The target is the ASC-1-like (ASCH) protein from Kitasatospora.

Target sequence: MTTDTQPHGRVLADEHLEQSARRSPPGSPGPAGTHDLHLLPAYYALVASGSKTVEVRTASPAKNLIRPGDRIDFRTDHHQPVSCEVIRVARYPDFAALVNAENPAAINPTTDRRGILAALRGIYPPTKEKLGALAIEIALLPERHSDR

Starting minibinder sequence: MKVRYLLKGFELKSKDKLSEEDLKKLIKAAPPQGDILVQLENKKGKPYQIDALYYDKYTKKVRILIFDEKTKELIVREGSEEQILKLINKILNQ

A model of the two together, with the target as the first chain:
Amino acid sequence: MTTDTQPHGRVLADEHLEQSARRSPPGSPGPAGTHDLHLLPAYYALVASGSKTVEVRTASPAKNLIRPGDRIDFRTDHHQPVSCEVIRVARYPDFAALVNAENPAAINPTTDRRGILAALRGIYPPTKEKLGALAIEIALLPERHSDR
Amino acid sequence: MKVRYLLKGFELKSKDKLSEEDLKKLIKAAPPQGDILVQLENKKGKPYQIDALYYDKYTKKVRILIFDEKTKELIVREGSEEQILKLINKILNQ
């Protein structure tokens, strides 16, 4: 049960996860909401290095809650999550429309538009693609000031 | 509970309670990035979706994202398979 928003908002332990994952109150200067997404190790590495700045998901009801200003914690097995701020969310009718409209290097710099489309369709069945596709532009958080 | 999931090879039939085998099937059916779409209803017909399911083979923990379609709340929990199964069954039997 959530009671108060403190600056420390990450809750992943059993008892600490009794809070609902909700959007922050409107008008808050901090992140509007926090989301959790799992990535294959190769994609996690691309996000963590800053090479991948656009993530692609199908537009499930939960994913449709993602808004600019929100925080996403990207996870892979047994690694620390990589936190990102959502910069932009663009919706497309399917993966082909998304891949044609977005910069392929921002999604995956190690392949081309055709390879990205094939990978997406290998991950998601056609019935999930029919929900629509989201291009979620991200920036790594926190940009620590490194005066060290 | 009505099953309306779109993952290949798995159909969650109407049940009052999920078994350990059912949860293992869900874990196995989830895509590599964990995003699934499994529609559930509790005993009163309140709709939920399992939006994502992740299994970490090193910690032996499951992380589940359950979307309450009515309130628009996302329930995020992590625990053993047993703990997660109890959570799901608690929701189904409300």

All structures and outcomes described here are computed predictions, not measurements.

The first candidate carries p.Leu74Gln in strand 5 of the binder. Its predicted grip on the target tightens. Leu74 makes a backbone hydrogen bond with target Ala21, whereas Gln74, in a shifted pose, only brushes target His35, Ala62 and Leu65. These light contacts do not explain the gain. Gln74 is carried forward.

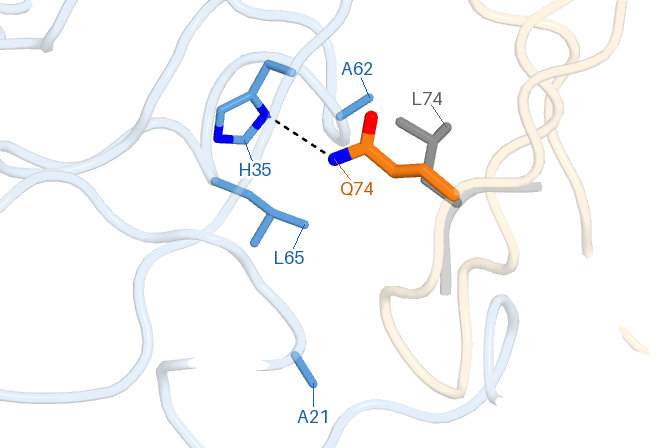
Binder p.Leu74Gln, with the old side chain in gray, the new one in orange, and target Ala21, His35, Ala62 and Leu65 in blue. Throughout, dashed lines are the polar contacts of just the one model drawn; the text follows the consensus of the predictions, so the two can differ.

The mutant combining p.Leu37Phe, p.Tyr58Asn and p.Leu65Tyr is classified by prediction as affinity-reducing. Binder position 37 trades target Leu131 for Pro61, and Asn58 loses the tyrosine's packing against target His78. Binder Tyr65 gains a hydrogen bond to target Asp36 and packing against His38, but new contacts need not add up to a better interface. The set is dropped.

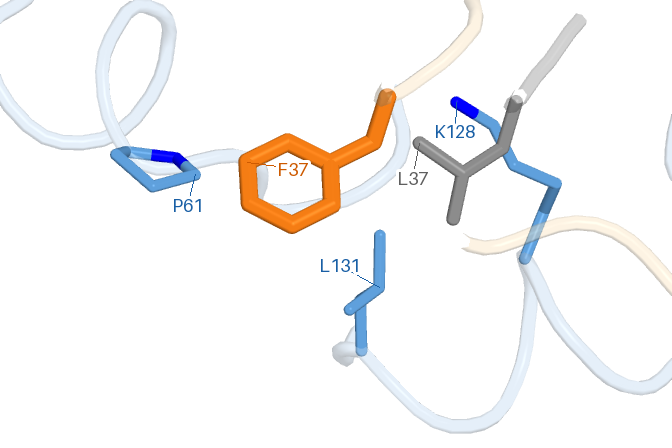
Binder p.Leu37Phe with target Pro61, Lys128 and Leu131.

Against the target, the form with p.Gln33Trp, p.Asp35Gln and p.Tyr58Ile is predicted to perform far worse than the best design so far. No reliable complex emerges, so we can reason only from the old contacts. Binder Asp35 forms salt bridges with target Arg57 and Lys63, which neutral glutamine cannot do. That is a plausible cause, although the other two substitutions also replace interface residues.

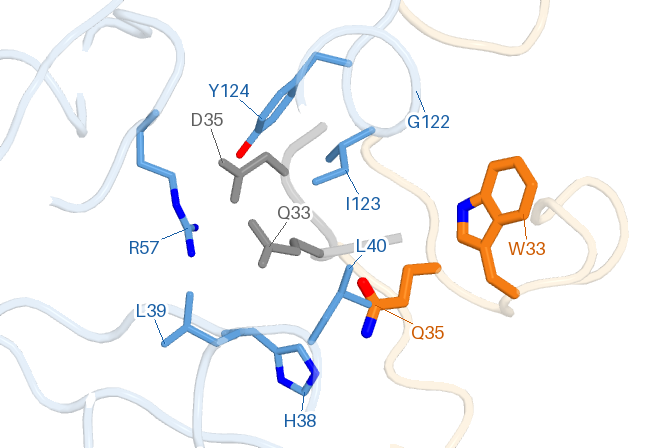
Binder p.Gln33Trp and p.Asp35Gln laid onto the earlier pose, near target Leu39, Leu40, Arg57 and Tyr124.

For p.Gln33Phe alone, essentially no effect on affinity is expected. In its binder loop, Gln33 rests against target Leu39 and Leu40 and hydrogen-bonds to Tyr124 and the Leu40 backbone. Phenylalanine gives up those bonds, keeps both leucine contacts and reaches target Tyr43 and Ile123. Broader hydrophobic contact may offset the polar loss. Gln33 stays.

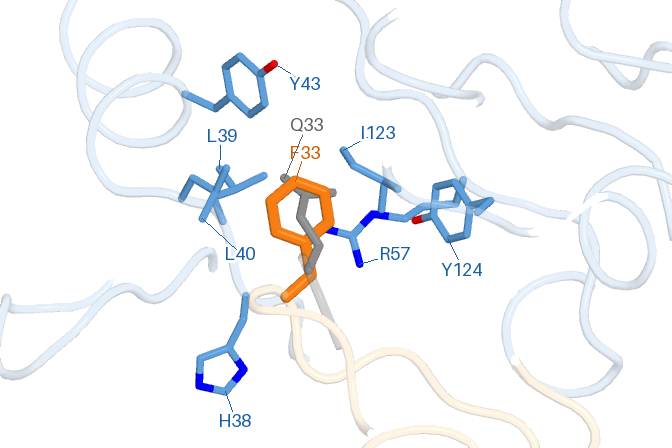
Binder p.Gln33Phe with target Leu39, Leu40, Tyr43, Ile123 and Tyr124.

In models of the complex, the candidate with p.Val3Lys, p.Lys15Asn and p.Tyr58Arg binds less favorably than the best design so far. Binder positions 3 and 15 have no lasting target contact before or after. Arg58 still lies against target His78 and even adds a hydrogen bond to it. An aromatic ring may suit that histidine better, but this combination cannot establish it.

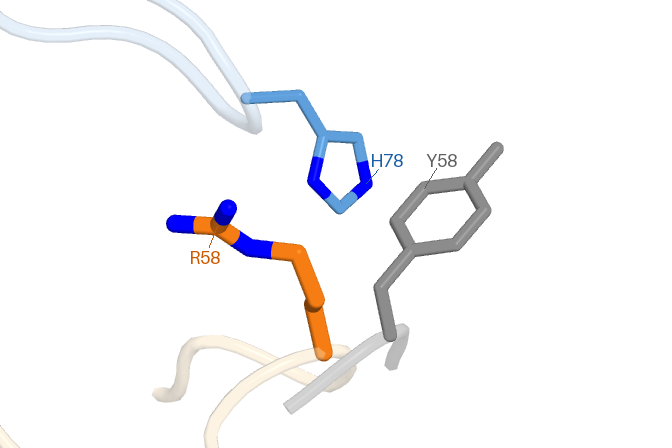
Binder p.Tyr58Arg beside target His78.

What p.Ile36Leu, p.Asp56Pro and p.Leu65Ala together produce is much weaker predicted binding. Binder position 36 grazes target Lys128 either way, and Ala65 loses a faint contact with target Ala62. Replacing binder Asp56 removes a like charge near target Asp77, which should help. However, proline lacks a backbone NH and may distort strand 3, while the small alanine may leave strand 4 poorly supported.

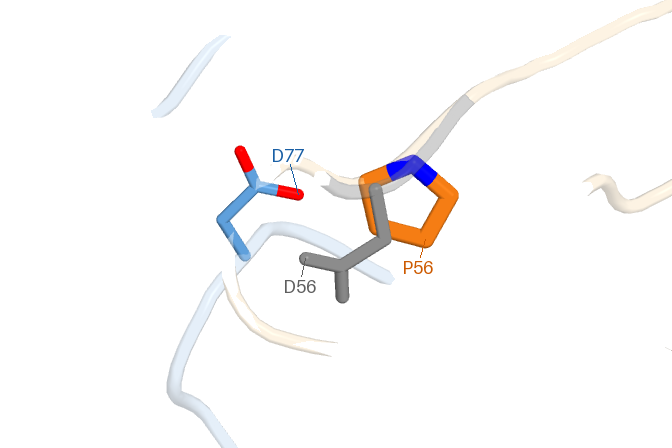
Binder p.Asp56Pro near target Asp77, with the old binder laid onto the new pose.

With p.Asp35Ala, p.Arg63Lys and p.Phe67Ile, the predicted grip loosens sharply, and the binder cannot be placed with confidence. Beforehand, binder Arg63 pairs with target Asp36, and binder Phe67 covers target Pro61, Ala62 and Leu65. Lysine retains the charge and isoleucine the hydrophobicity, so losing the Asp35 salt bridges is the leading suspect, though it is not isolated here.

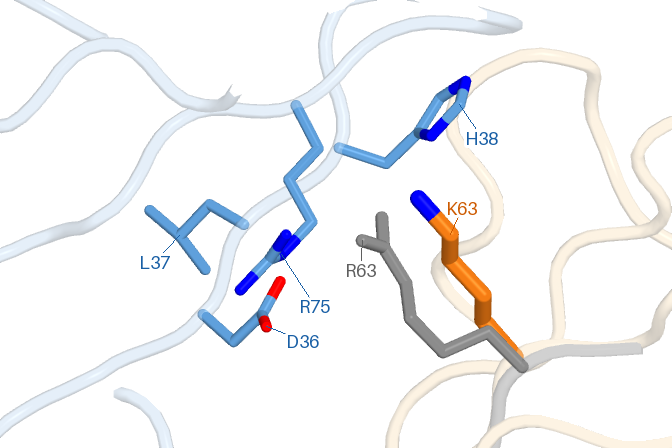
Binder p.Arg63Lys laid onto the earlier pose, with target Asp36, Leu37, His38 and Arg75.

The p.Gln83Glu mutant is classified as roughly affinity-neutral in the prediction. This site in binder helix 2 has no steady target partner with either side chain, which probably explains the tolerance. The hydrogen bond from binder Gln33 to target Tyr124 disappears as the pose shifts, suggesting that it is dispensable. Gln83 is retained.

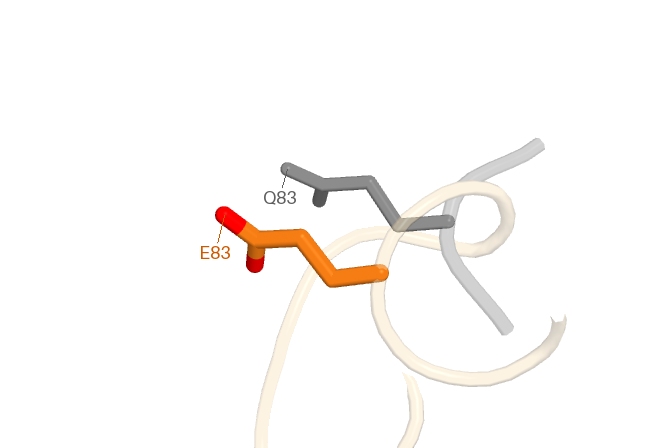
Binder p.Gln83Glu, with no target residue close enough to draw.

The form bearing p.Gln49Ile, p.Tyr58Arg and p.Phe67Val is expected to perform worse against the target than the best design so far. Binder position 49 keeps its contact with target Pro61, but this time Arg58 finds no stable partner. On binder strand 4, Val67 reaches only target Ala62, giving up Pro61 and Leu65. Valine seems too short to span this nonpolar patch.

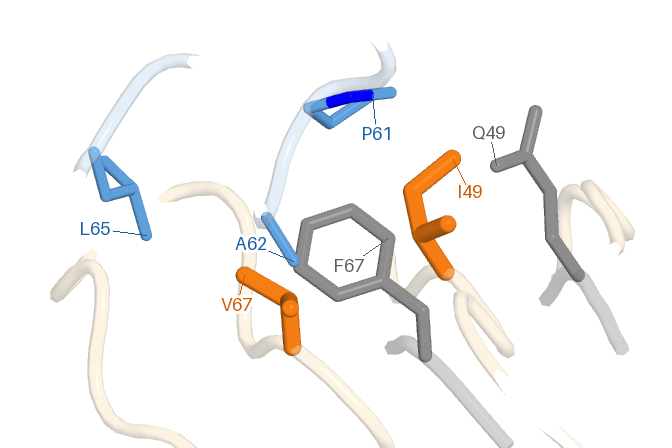
Binder p.Phe67Val and p.Gln49Ile with target Pro61, Ala62 and Leu65.

The computed effect of p.Tyr58Glu on affinity is detrimental. Glutamate preserves this binder loop's contact with target His78 and adds a hydrogen bond, but the pose moves and binder Leu37 leaves target Leu131. Because this substitution stands alone, it shows that position 58 matters. The tyrosine ring may provide a broad packing surface that flexible, charged side chains cannot.

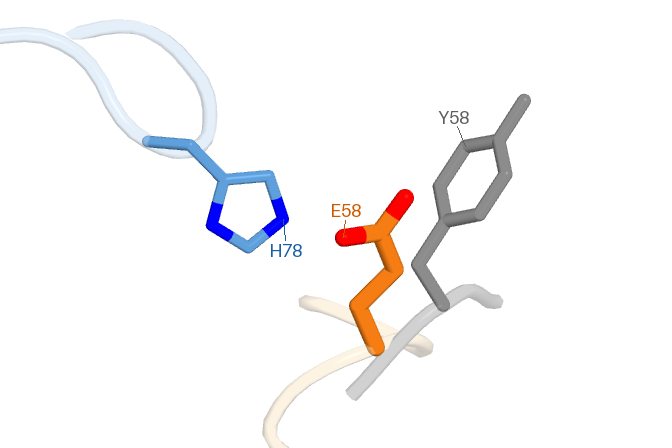
Binder p.Tyr58Glu beside target His78.

In the modelled complex, the p.Asp35Trp variant binds far less favorably than the best design so far. No trustworthy pose is found. Aspartate here bridges target Arg57 and Lys63 and hydrogen-bonds to Tyr124, whereas tryptophan is bulky and uncharged. Changing this one binder residue is enough to upset the prediction, which points to a small, acidic anchor in a basic site.

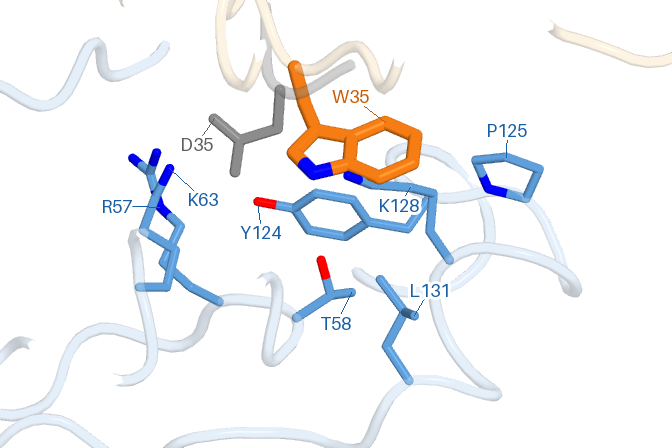
Binder p.Asp35Trp laid onto the earlier pose, near target Arg57, Lys63 and Tyr124.

What p.Asp35Val, p.Tyr54Glu and p.Leu65Asn produce is far weaker computed binding. Again the binder's placement is uncertain. It gives up the Asp35 carboxylate, the Tyr54 ring that lies against target His38, and a hydrophobic residue in strand 4. All could contribute, but the result matches the other replacements of Asp35, whether small or large.

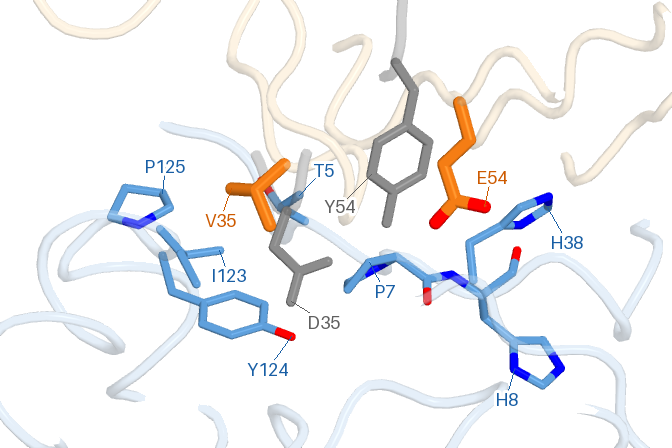
Binder p.Tyr54Glu and p.Asp35Val, with target residues including His38, Ile123 and Tyr124.

The predicted grip of the candidate with p.Lys28Glu and p.Phe67Ile loosens. Position 28, in binder helix 1, makes no regular target contact with either charge. Ile67 holds on to target Pro61 and Ala62 but misses Leu65. As with valine, a branched aliphatic side chain covers less of the patch than phenylalanine, which may account for the decline.

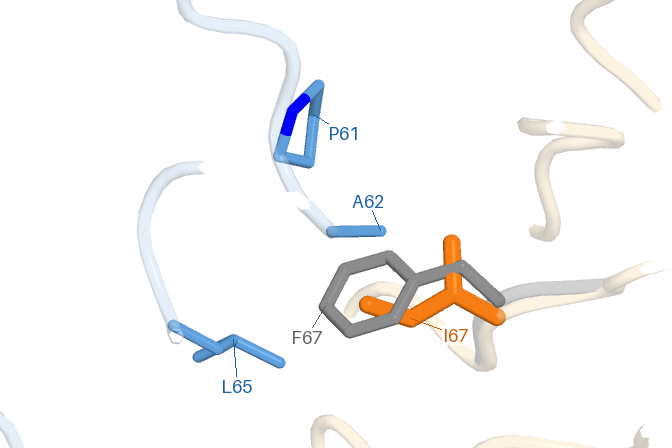
Binder p.Phe67Ile with target Pro61, Ala62 and Leu65, the old binder laid onto the new pose.

For the mutant with p.Leu12Phe, p.Ile36Tyr and p.Leu65Asn, the predicted classification is affinity-reducing. Binder position 12 stays without a target partner, Tyr36 gains a backbone hydrogen bond to target Lys128, and Asn65 loses a slight touch on target Ala62. The contacts offer no clear cause. Possibilities include the loss of leucine's hydrophobic bulk and a new approach of binder Glu78 to the like-charged target Glu18.

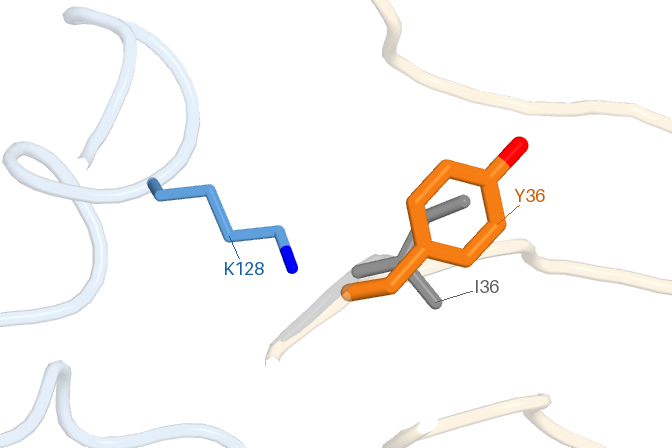
Binder p.Ile36Tyr near target Lys128, with the old binder laid onto the new pose.

Against the target, the p.Lys72Val form is predicted to perform worse than the best design so far, which still carries only p.Leu74Gln. Lys72, in binder strand 5, merely skims target Leu65, while valine packs against it. That looks helpful, so the local contact does not explain the result. The pose also shifts, and binder Gln33 loses its bond to target Tyr124, but that loss is tolerated in other candidates.

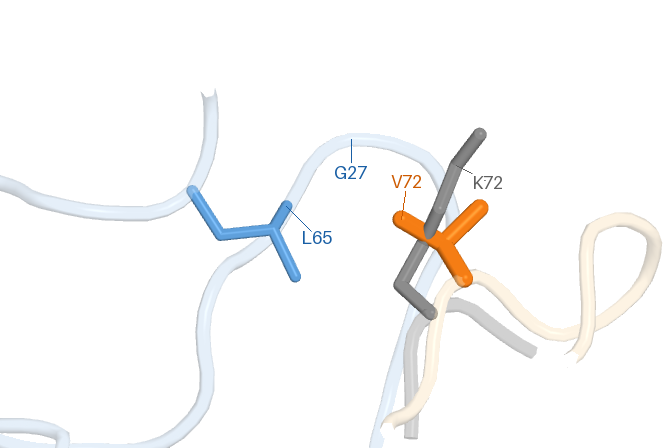
Binder p.Lys72Val with target Gly27 and Leu65.

The expected effect on affinity of p.Pro47Lys with p.Glu78Ala is beneficial. Binder position 47 has no persistent target contact in either form, and Ala78 gains only a light touch on target Leu17. In the shifted pose, however, binder Lys57 forms a salt bridge with target Asp77 and packs against His78. Removing proline may relax strand 3, and removing glutamate may ease the approach to target Glu18. Neither is tested alone, and both are carried forward.

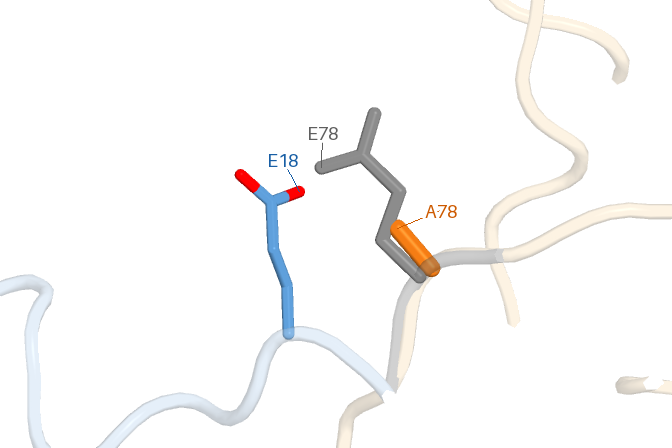
Binder p.Glu78Ala near target Glu18, with the old binder laid onto the new pose.

In models of the complex, the candidate with p.Lys8Gly, p.Asp22Glu and p.Arg77Trp binds more favorably than the best design so far. On binder strand 5, Arg77 contacts target Leu17, while the broad tryptophan ring extends across Leu17, Glu18 and Gln19. Binder Gly8 now grazes target Pro125 and Thr127, and binder position 22 remains without a partner. New salt bridges join binder Lys61 to target Glu18 and binder Glu73 to target Arg22. Tryptophan is a plausible contributor, but the gain belongs to the set, and all three are kept.

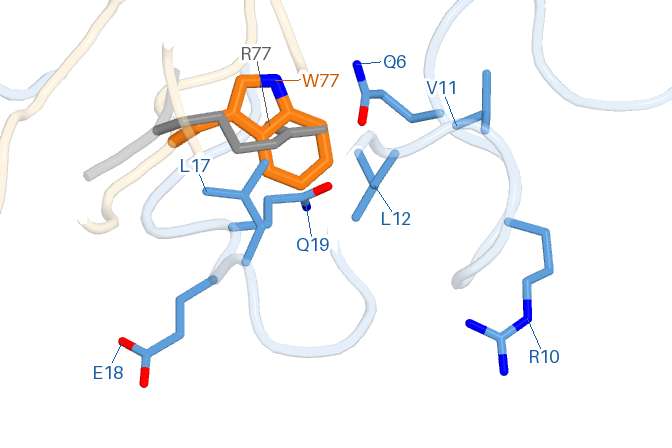
Binder p.Arg77Trp, with target residues including Leu17, Glu18 and Gln19.

This last candidate is the best overall, combining p.Lys8Gly, p.Asp22Glu, p.Pro47Lys, p.Leu74Gln, p.Arg77Trp and p.Glu78Ala. It is predicted to bind far better than the starting design, and its interface is modelled with confidence.

Final sequence: MKVRYLLGGFELKSKDKLSEEELKKLIKAAPPQGDILVQLENKKGKKYQIDALYYDKYTKKVRILIFDEKTKEQIVWAGSEEQILKLINKILNQ

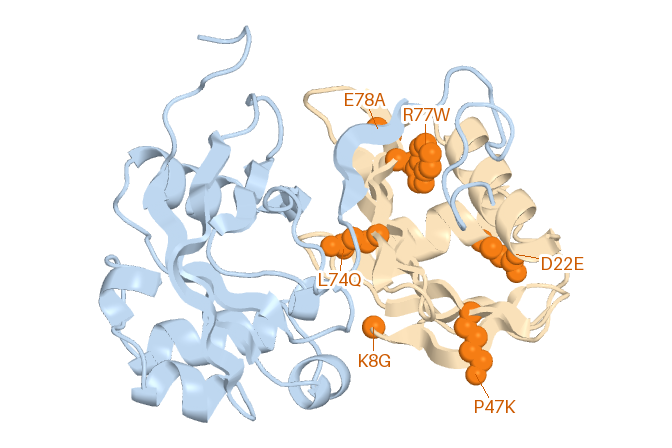
The final complex, with the target in pale blue, the binder in pale orange, and side chains that differ from the start as orange spheres.

The predictions favor, above all, aspartate at binder position 35, facing target Arg57, Lys63 and Tyr124, with binder Asp51 also pairing with that lysine. They favor aromatic rings at two further binder sites: Tyr58 against target His78 and, on evidence from combined substitutions only, Phe67 across target Pro61, Ala62 and Leu65. Binder position 33 is more permissive, accepting glutamine or phenylalanine against target Leu39 and Leu40.

The favored design also lays strand 5 along target residues 18 to 23, with backbone hydrogen bonds from binder Gln74, Val76 and Ala78. Here it has a polar amide at 74 that bonds to target His35, a large aromatic at 77 and a small neutral residue at 78. Complementary charges surround these contacts: binder Lys57, Lys61, Arg63 and Glu73 meet target Asp77, Glu18, Asp36 and Arg22, respectively.

In the binder, the predictions argue against removing the Asp35 charge, giving up the ring at 58 or placing valine at 72. More tentatively, since these changes appear only in combinations, they disfavor shrinking Phe67, replacing Leu65 or putting proline at 56.